Mutating an antibody Fv against ribosomal protein uL30

The target was large ribosomal subunit protein uL30 from Chloroflexota: MKLLQRLKKTRRLRMMMMARLKIRWDRSQIGYPEDQRRTIRALGLRRLHQTIERDDSPTIRGMLHKVRHLISVEILEGGTK

Starting Fv, numbered sequentially along each chain: VH: QVQLVQSGAEVKKPGSSVKVSCKASGGSLYFYLVSWVRQAPGQGLEWMGWIVQFLDKTNYAQKFQGRVIITADESSNTAYMELNSLKSEDTAVYYCAKTAHYIGSDGSVNALMGLSIWGQGTMVTVSS VL: DIVLTQTPLSLPVSLGDQASISCRSSQSLVDSNGDNQLHWYLQKPGQSPKLLIYKASNRFSGVPDRFSGSGSGTDFTLKISRVEAEDLGVYFCSQNVQDARFTFGAGTKLELK

Co-folded model of the target and the binder:
């Protein structure tokens, strides 16, 4: 009971700390290693110039670092505009 | 919401160095552009440089090139500014501040808004 | 470096007055996306600067609608429609159009007559 309540509170606080990322696929994976090609697909990018949104996480950071030469990243902040 | 808390005031002798910390809570600094800005007593604001951890990239104002080192530690969510060879004219309040930005596939950095969140400032006094 | 010139440097007002502050740039502040990278801050006595207006005309979260920004290219204006006591302090403009390298105006002190 007490542990579950602490775990739920910790999860909520972590979710509140996440940045929202807007990722665009800018450059073709043709001529690049297979693991980079798989990373593009795992991000959910299906075609050049497609844009997706993802929450910041350790997994997303690793994926974006691997393919940062193929994509562009915009950091989204909340707000009315 | 992200809050930036800086280390406490310091009194330094000329020729020494200072390292000011800027710890974030409520959000990670990893993707954000973090700038350092100083303000001498009764004076305006002077930009010193920035760091973007995701790119392993820093950018320094010409005036401070060679004397300033800006770093960050992902695990502690803390940015640092070290200023070497201190002079009396380096007496100022030192601020960290962050903004959202766009990172292009060519490695370019474009700030999307001004410095949206500021630390409380750290007074550094350089006197004999 | 891009130089920002603020006028006036001191602006005495009575509460309820309209106030207008100018920021002029030595170069165009239009970035590759067509946005003006000109921002306004208020620094109240003893406090850190706080962002008011970004990209010339956008109010940052929590900023009252009595603050408005306008201008493009090299000439920008911040207006306060009805000055309140909490608006007193020093106003700065900043730019970051080239490689996110910031420069600031010298500041405009808004103070009571």
């Amino acid at each position: 009971m007490k542990l579950l309540q602490r775990l739920k509170k910790t999860r909520r606080l972590r979710m509140m700390m996440m940045a929202r990322l807007k990722i665009r696929w800018d450059r073709s994976q043709i001529g690049y290693p297979e693991d980079q090609r798989r990373t593009i697909r795992a991000l959910g990018l299906r075609r050049l110039h497609q844009t997706i949104e993802r929450d910041d996480s350790p997994t997303i950071r690793g994926m974006l670092h691997k393919v940062r030469h193929l994509i562009s990243v915009e950091i989204l902040e909340g707000g009315t505009k | 919401q992200v809050q930036l808390v800086q280390s406490g005031a310091e009194v330094k002798k000329p020729g020494s160095s200072v390292k000011v910390s800027c710890k974030a809570s409520g959000g990670s600094l990893y993707f954000y552009l973090v700038s350092w800005v100083r303000q001498a007593p009764g004076q305006g604001l002077e930009w010193m440089g920035w760091i973007v951890q995701f790119l392993d990239k820093t950018n320094y104002a010409q005036k401070f090139q060679g004397r300033v080192i800006i770093t960050a530690d992902e695990s502690s969510n803390t940015a640092y500014m070290e200023l070497n060879s201190l002079k009396s004219e380096d007496t100022a309040v030192y601020y960290c501040a962050k903004t959202a930005h766009y990172i292009g596939s060519d490695g370019s950095v474009n700030a999307l808004m001004g410095l949206s969140i500021w630390g409380q400032g750290t007074m550094v006094t350089v006197s004999s | 470096d891009i130089v920002l010139t603020q006028t006036p440097l001191s602006l005495p007002v009575s509460l309820g007055d309209q106030a207008s502050i100018s920021c002029r740039s030595s170069q165009s502040l239009v970035d590759s996306n067509g946005d003006n990278q000109l921002h306004w801050y208020l620094q109240k006595p003893g406090q850190s600067p706080k962002l008011l207006i970004y990209k010339a005309s956008n109010r940052f979260s929590g900023v009252p609608d009595r603050f408005s920004g306008s201008g493009s290219g090299t000439d920008f204006t911040l207006k306060i429609s009805r000055v309140e006591a909490e608006d007193l302090g020093v106003y700065f403009c900043s730019q970051n159009v080239q490689d996110a390298r910031f420069t600031f105006g010298a500041g405009t002190k808004l103070e009571l007559k």

Nothing was measured: every structure and every effect on binding is a computational prediction.

Mutant 1. Heavy Ala100→Tyr/Ile103→Phe enlarged two CDR-H3 side chains. Ala100 had rested against target Glu77, and Ile103 had made a backbone hydrogen bond with target Val73, in a strand. Predicted affinity held, and the starting design remained the parent, the best so far. Tyr100 touched target Ile75 and Glu77, while Phe103 kept the backbone bond and lay against Val73 and Ile75. There seemed to be room for rings here, but little reward.

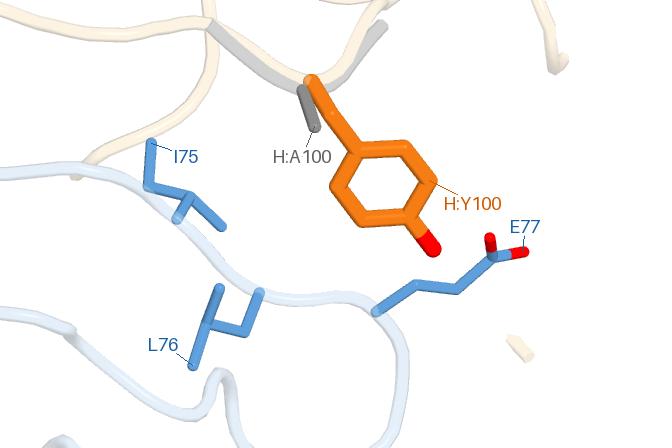
Heavy Ala100→Tyr beside target Ile75, Leu76 and Glu77, with the old side chain gray, the new one orange and target residues blue. The close-ups each come from a single predicted structure, whose polar contacts are dashed; only those that persist from model to model count as bonds in the text.

Mutant 2. Heavy Phe54→Tyr/Ser105→Val altered CDR-H2 and CDR-H3. Phe54 had contacted target Leu64 and Arg68; Ser105 had hydrogen-bonded to target Asp26 and the Ile71 backbone. By the model's reckoning, this was as good a binder as the parent, which stayed. In a shifted pose, Tyr54 bonded to the Leu64 backbone and reached target Ile71 and Val73. Val105, lacking a hydroxyl, traded serine's contacts for a backbone bond to target Arg27. Gains and losses may have cancelled.

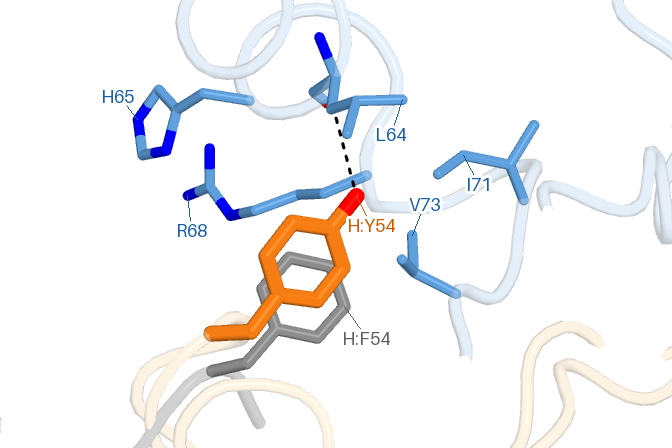
Heavy Phe54→Tyr with target Leu64, His65, Arg68, Ile71 and Val73.

Mutant 3. Heavy Ser28→Thr/Phe31→Leu fell in CDR-H1. Ser28 had hydrogen-bonded to target Arg61, and Phe31 had nestled among target Leu21, Asp56, Arg61, Leu64 and Ile75. The mutant was expected to bind as well as the parent and was not adopted. Thr28 lost the hydrogen bond, but Leu31 kept all the ring's partners except Leu64. A smaller hydrophobic side chain apparently sufficed for this partly nonpolar patch.

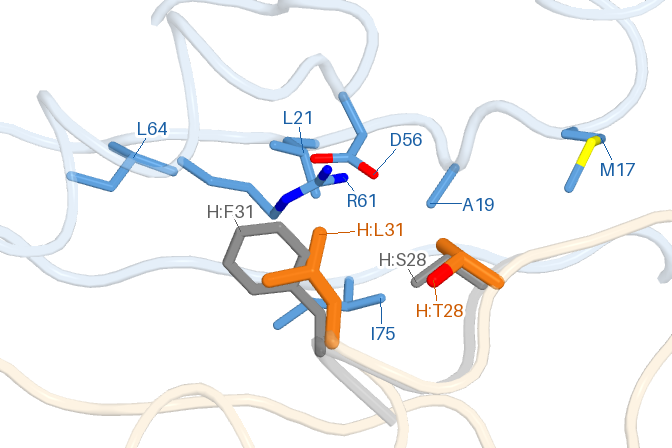
Heavy Ser28→Thr/Phe31→Leu with target Met17, Leu21, Asp56, Arg61, Leu64 and Ile75.

Mutant 4. Light Gln37→Leu replaced a CDR-L1 residue that had no lasting contact with the target. Computed affinity stayed level, so the parent stood. Leu37 also stayed clear of the target, which probably explained the indifference.

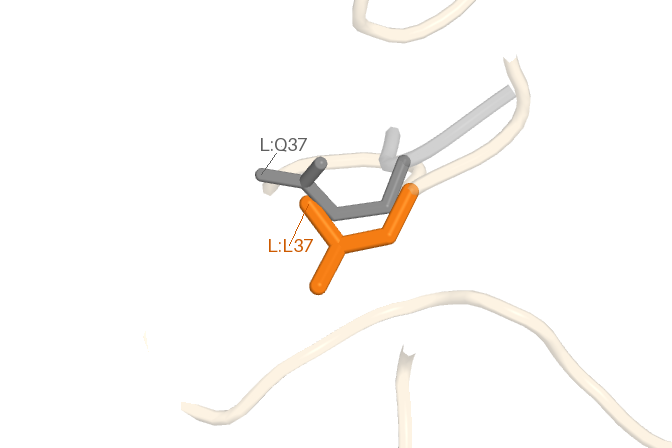
Light Gln37→Leu, with no target residue near enough to draw.

Mutant 5. Heavy Tyr30→Pro/Phe31→Asp removed neighboring CDR-H1 rings. Tyr30 had leaned on target Arg61, and Phe31 had covered the patch around target Leu21, Leu64 and Ile75. The model rated this a far weaker binder than the parent, and it was dropped. It could not be placed reliably on the target. Aspartate would bring charge to a greasy surface near target Asp56, and proline could distort the loop; either might have been responsible.

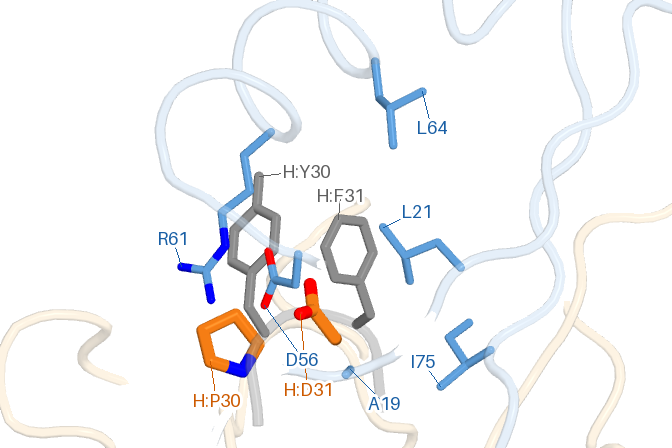
Heavy Tyr30→Pro/Phe31→Asp laid onto the parent's pose, with target Leu21, Asp56, Arg61, Leu64 and Ile75.

Mutant 6. Heavy Tyr32→Phe/Phe54→Arg changed a CDR-H1 residue touching target Ile75 and the CDR-H2 ring against target Leu64 and Arg68. The mutant was predicted to bind about as tightly as the parent, which was retained. The Fv settled differently, with Phe32 still on Ile75. Arg54 hydrogen-bonded to the backbone of target Arg68 and Ile71 and lay along Ile71 and Val73, its long side chain perhaps standing in for the ring.

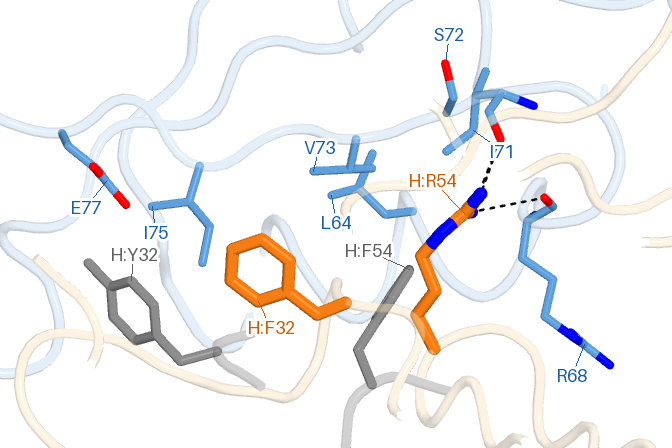
Heavy Tyr32→Phe/Phe54→Arg with target Leu64, Arg68, Ile71, Val73 and Ile75.

Mutant 7. Heavy Tyr30→Asn/Tyr102→Asn shortened residues in CDR-H1 and CDR-H3. Tyr30 had contacted target Arg61; Tyr102 had hydrogen-bonded to target Arg24 and Ser72 and touched Glu74. Modelled affinity was essentially unchanged, as was the choice of parent. Both asparagines only grazed the target, and the pose moved, bringing heavy Phe31 onto target Val73 and heavy Phe54 onto target Ile71. Neither tyrosine appeared essential.

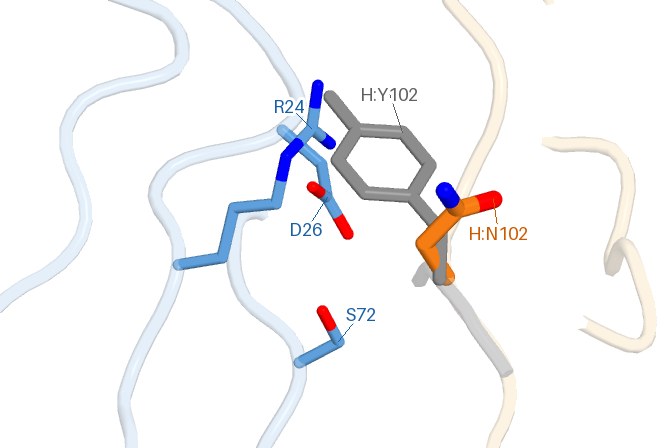
Heavy Tyr102→Asn, with the old binder laid onto the new pose, near target Arg24, Asp26 and Ser72.

Mutant 8. Heavy Tyr102→Arg, made alone, replaced the ring that met target Arg24, Ser72 and Glu74. The model judged it a stronger binder than the parent, and it became the new parent. Arg102 gave up tyrosine's hydrogen bonds and formed a salt bridge with Glu74. That pairing may have helped, although it also put positive charge close to Arg24.

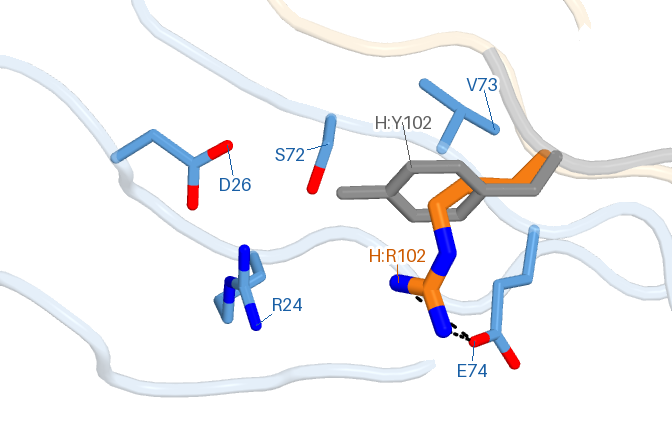
Heavy Tyr102→Arg with target Arg24, Ser72 and Glu74.

Mutant 9. Heavy Arg102→Asn removed the side chain bridging to target Glu74. The mutant was expected to match the parent, so Arg102 was kept. Asn102 merely brushed target Arg24, Asp26 and Ser72, while a change of pose brought heavy Phe31 to target Val73 and heavy Leu55 to target Arg68. These contacts, or relief from repulsion by Arg24, may have compensated. The salt bridge alone thus seemed an incomplete explanation for mutant 8.

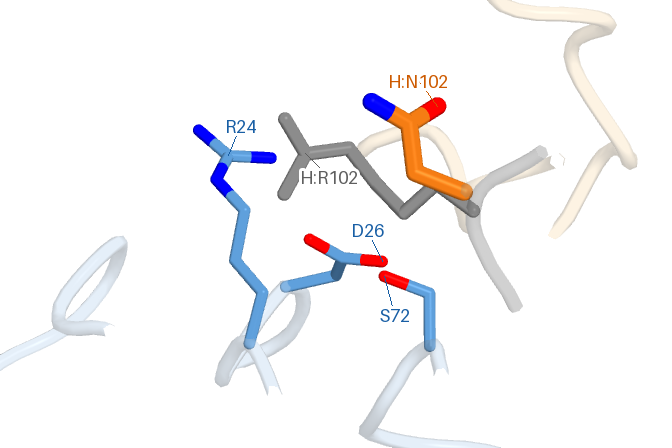
Heavy Arg102→Asn, with the old binder laid onto the new pose, near target Arg24, Asp26 and Ser72.

Mutant 10. Heavy Tyr30→Asp/Arg102→Gly replaced the residues contacting target Arg61 and Glu74, respectively. Predicted affinity fell sharply, and the parent stayed. No dependable pose emerged. Both positions had accepted asparagine, so lost contacts alone were an unlikely cause. Glycine may have loosened CDR-H3, or the new charge may have unsettled CDR-H1.

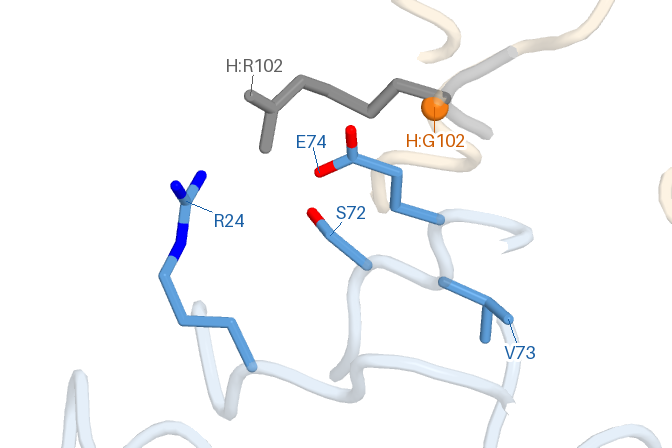
Heavy Arg102→Gly with target Arg24, Ser72, Val73 and Glu74.

Mutant 11. Heavy His101→Val changed a CDR-H3 residue that lay against target Ile75 and shared a backbone hydrogen bond with it. By the model's account, this was a far stronger binder than the parent, and it took over. Val101 only skimmed target Val73, Glu74 and Ile75, while heavy Phe31 gained target Val73 and heavy Ser105 gained target His69. Its own contacts did not explain the gain. Valine favors an extended backbone and may have shaped the loop to follow the target's strand.

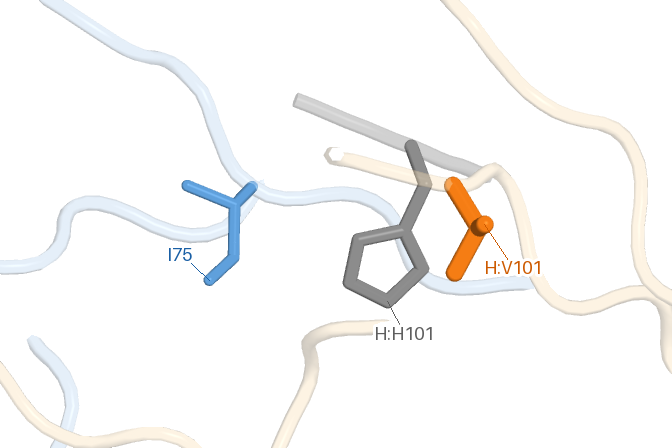
Heavy His101→Val beside target Ile75.

Mutant 12. Light Val97→Leu lengthened a CDR-L3 residue with no persistent target contact. The mutant was predicted to bind as well as the parent and was set aside. Leu97 did not engage the target either, so the extra carbon presumably had little to offer.

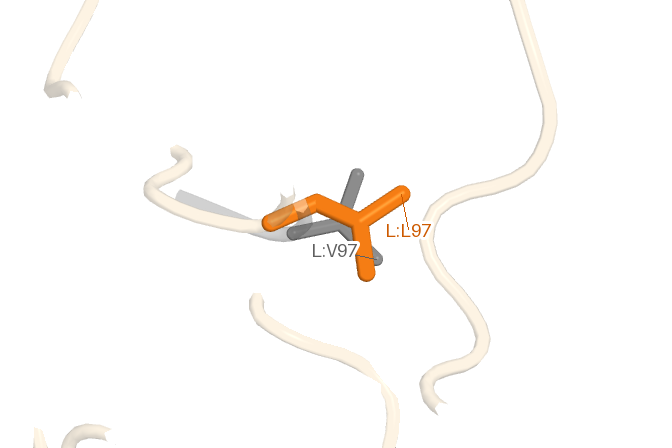
Light Val97→Leu, with no target residue within drawing range.

Mutant 13. Heavy Ile103→Val trimmed the residue whose backbone paired with target Val73. Computed affinity decreased, and Ile103 was retained. The backbone bond survived, though heavy Phe54 lost contact with target His65. The cause was unclear; valine may have filled the space beside Val73 less well than isoleucine or the phenylalanine of mutant 1.

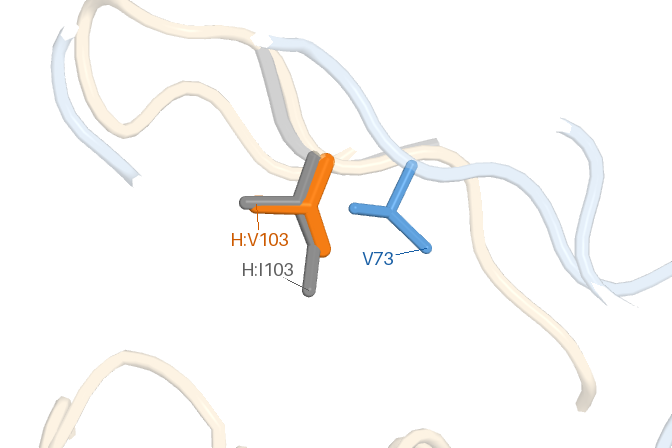
Heavy Ile103→Val beside target Val73.

Mutant 14. Heavy Ile103→Trp/Leu112→Asp changed that same partner of target Val73 and a CDR-H3 leucine resting on target Glu74. The model ranked it a much weaker binder than the parent, and it was discarded. Trp103 touched Val73 but lost the backbone bond, Asp112 made no stable contact, and heavy Ser105 no longer lay against target Ile71. Tryptophan's bulk may have pried the loop off the strand, or Glu74 may have repelled the aspartate.

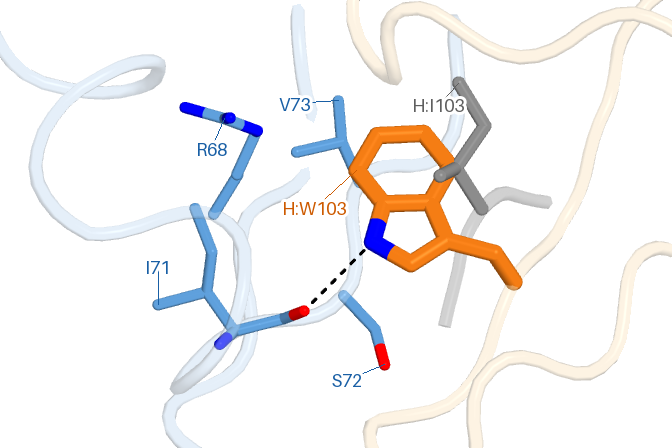
Heavy Ile103→Trp with target Arg68, Ile71, Ser72 and Val73.

Mutant 15. Heavy Ala100→Arg/Gly104→Leu enlarged two small CDR-H3 residues. Ala100 had only brushed target Glu77, and Gly104 target Arg68, Ile71 and Ser72. The mutant was expected to bind more tightly than the parent and replaced it. Arg100 formed a salt bridge with target Glu74, hydrogen-bonded to the Ile75 backbone and lay against Glu77, while Leu104's contacts remained faint. Arginine plausibly suited this acidic stretch, but neither mutation was tested alone.

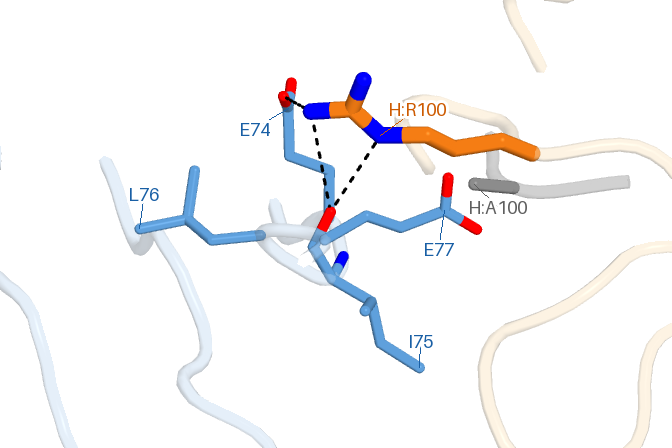
Heavy Ala100→Arg with target Glu74, Ile75, Leu76 and Glu77.

Mutant 16. Heavy Phe54→Gln/Arg100→Ile replaced the ring against target Leu64, His65, Arg68 and Val73, and the arginine spanning target Glu74 to Glu77. Predicted affinity dropped, so the parent was kept. Gln54 touched and hydrogen-bonded to the helix at Leu64 and His65 but lost Arg68 and Val73. Ile100 retained only the Glu77 contact. Lost packing, the lost salt bridge or both could have accounted for the decline.

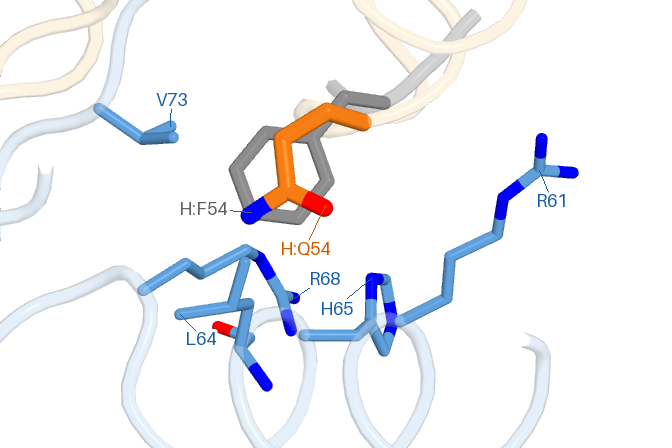
Heavy Phe54→Gln with target Arg61, Leu64, His65, Arg68 and Val73.

The best design was mutant 15, carrying heavy Ala100→Arg/His101→Val/Tyr102→Arg/Gly104→Leu. Its interface was modelled with confidence, and it was predicted to bind far better than the start.

Final sequence: VH: QVQLVQSGAEVKKPGSSVKVSCKASGGSLYFYLVSWVRQAPGQGLEWMGWIVQFLDKTNYAQKFQGRVIITADESSNTAYMELNSLKSEDTAVYYCAKTRVRILSDGSVNALMGLSIWGQGTMVTVSS VL: DIVLTQTPLSLPVSLGDQASISCRSSQSLVDSNGDNQLHWYLQKPGQSPKLLIYKASNRFSGVPDRFSGSGSGTDFTLKISRVEAEDLGVYFCSQNVQDARFTFGAGTKLELK

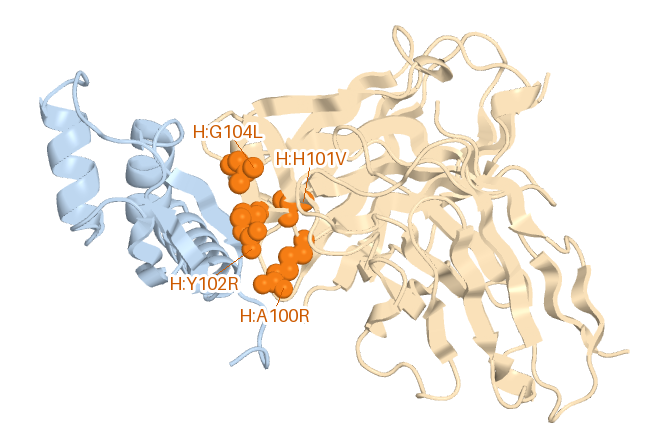
The final complex, target pale blue and binder pale orange, with side chains that differ from the start as orange spheres.

Overall, the predictions favored a heavy-chain interface with CDR-H3 running along the target strand from Ile71 to Ile75, anchored by backbone bonds from heavy Ile103 and Ser105. They preferred valine to histidine at heavy 101, and isoleucine to valine at 103, where phenylalanine was also tolerated. Target Glu74 and Glu77 suited positive partners, supplied by heavy Lys98, Arg100 and Arg102, although asparagine served about as well at 102.

The target patch around Leu21, Leu64, Val73 and Ile75 favored a hydrophobic residue at heavy 31 and a large one at heavy 54. Beside it, target Arg61 was held by heavy Ser28, Tyr30 and framework Glu74. The two light-chain mutations made no predicted difference.

The predictions argued against heavy Tyr30→Pro/Phe31→Asp, Tyr30→Asp/Arg102→Gly, Ile103→Trp/Leu112→Asp and, less strongly, Phe54→Gln/Arg100→Ile. The three costliest pairs each put aspartate in place of an aromatic or aliphatic contact residue, though no mutant separated its effect from its partner's.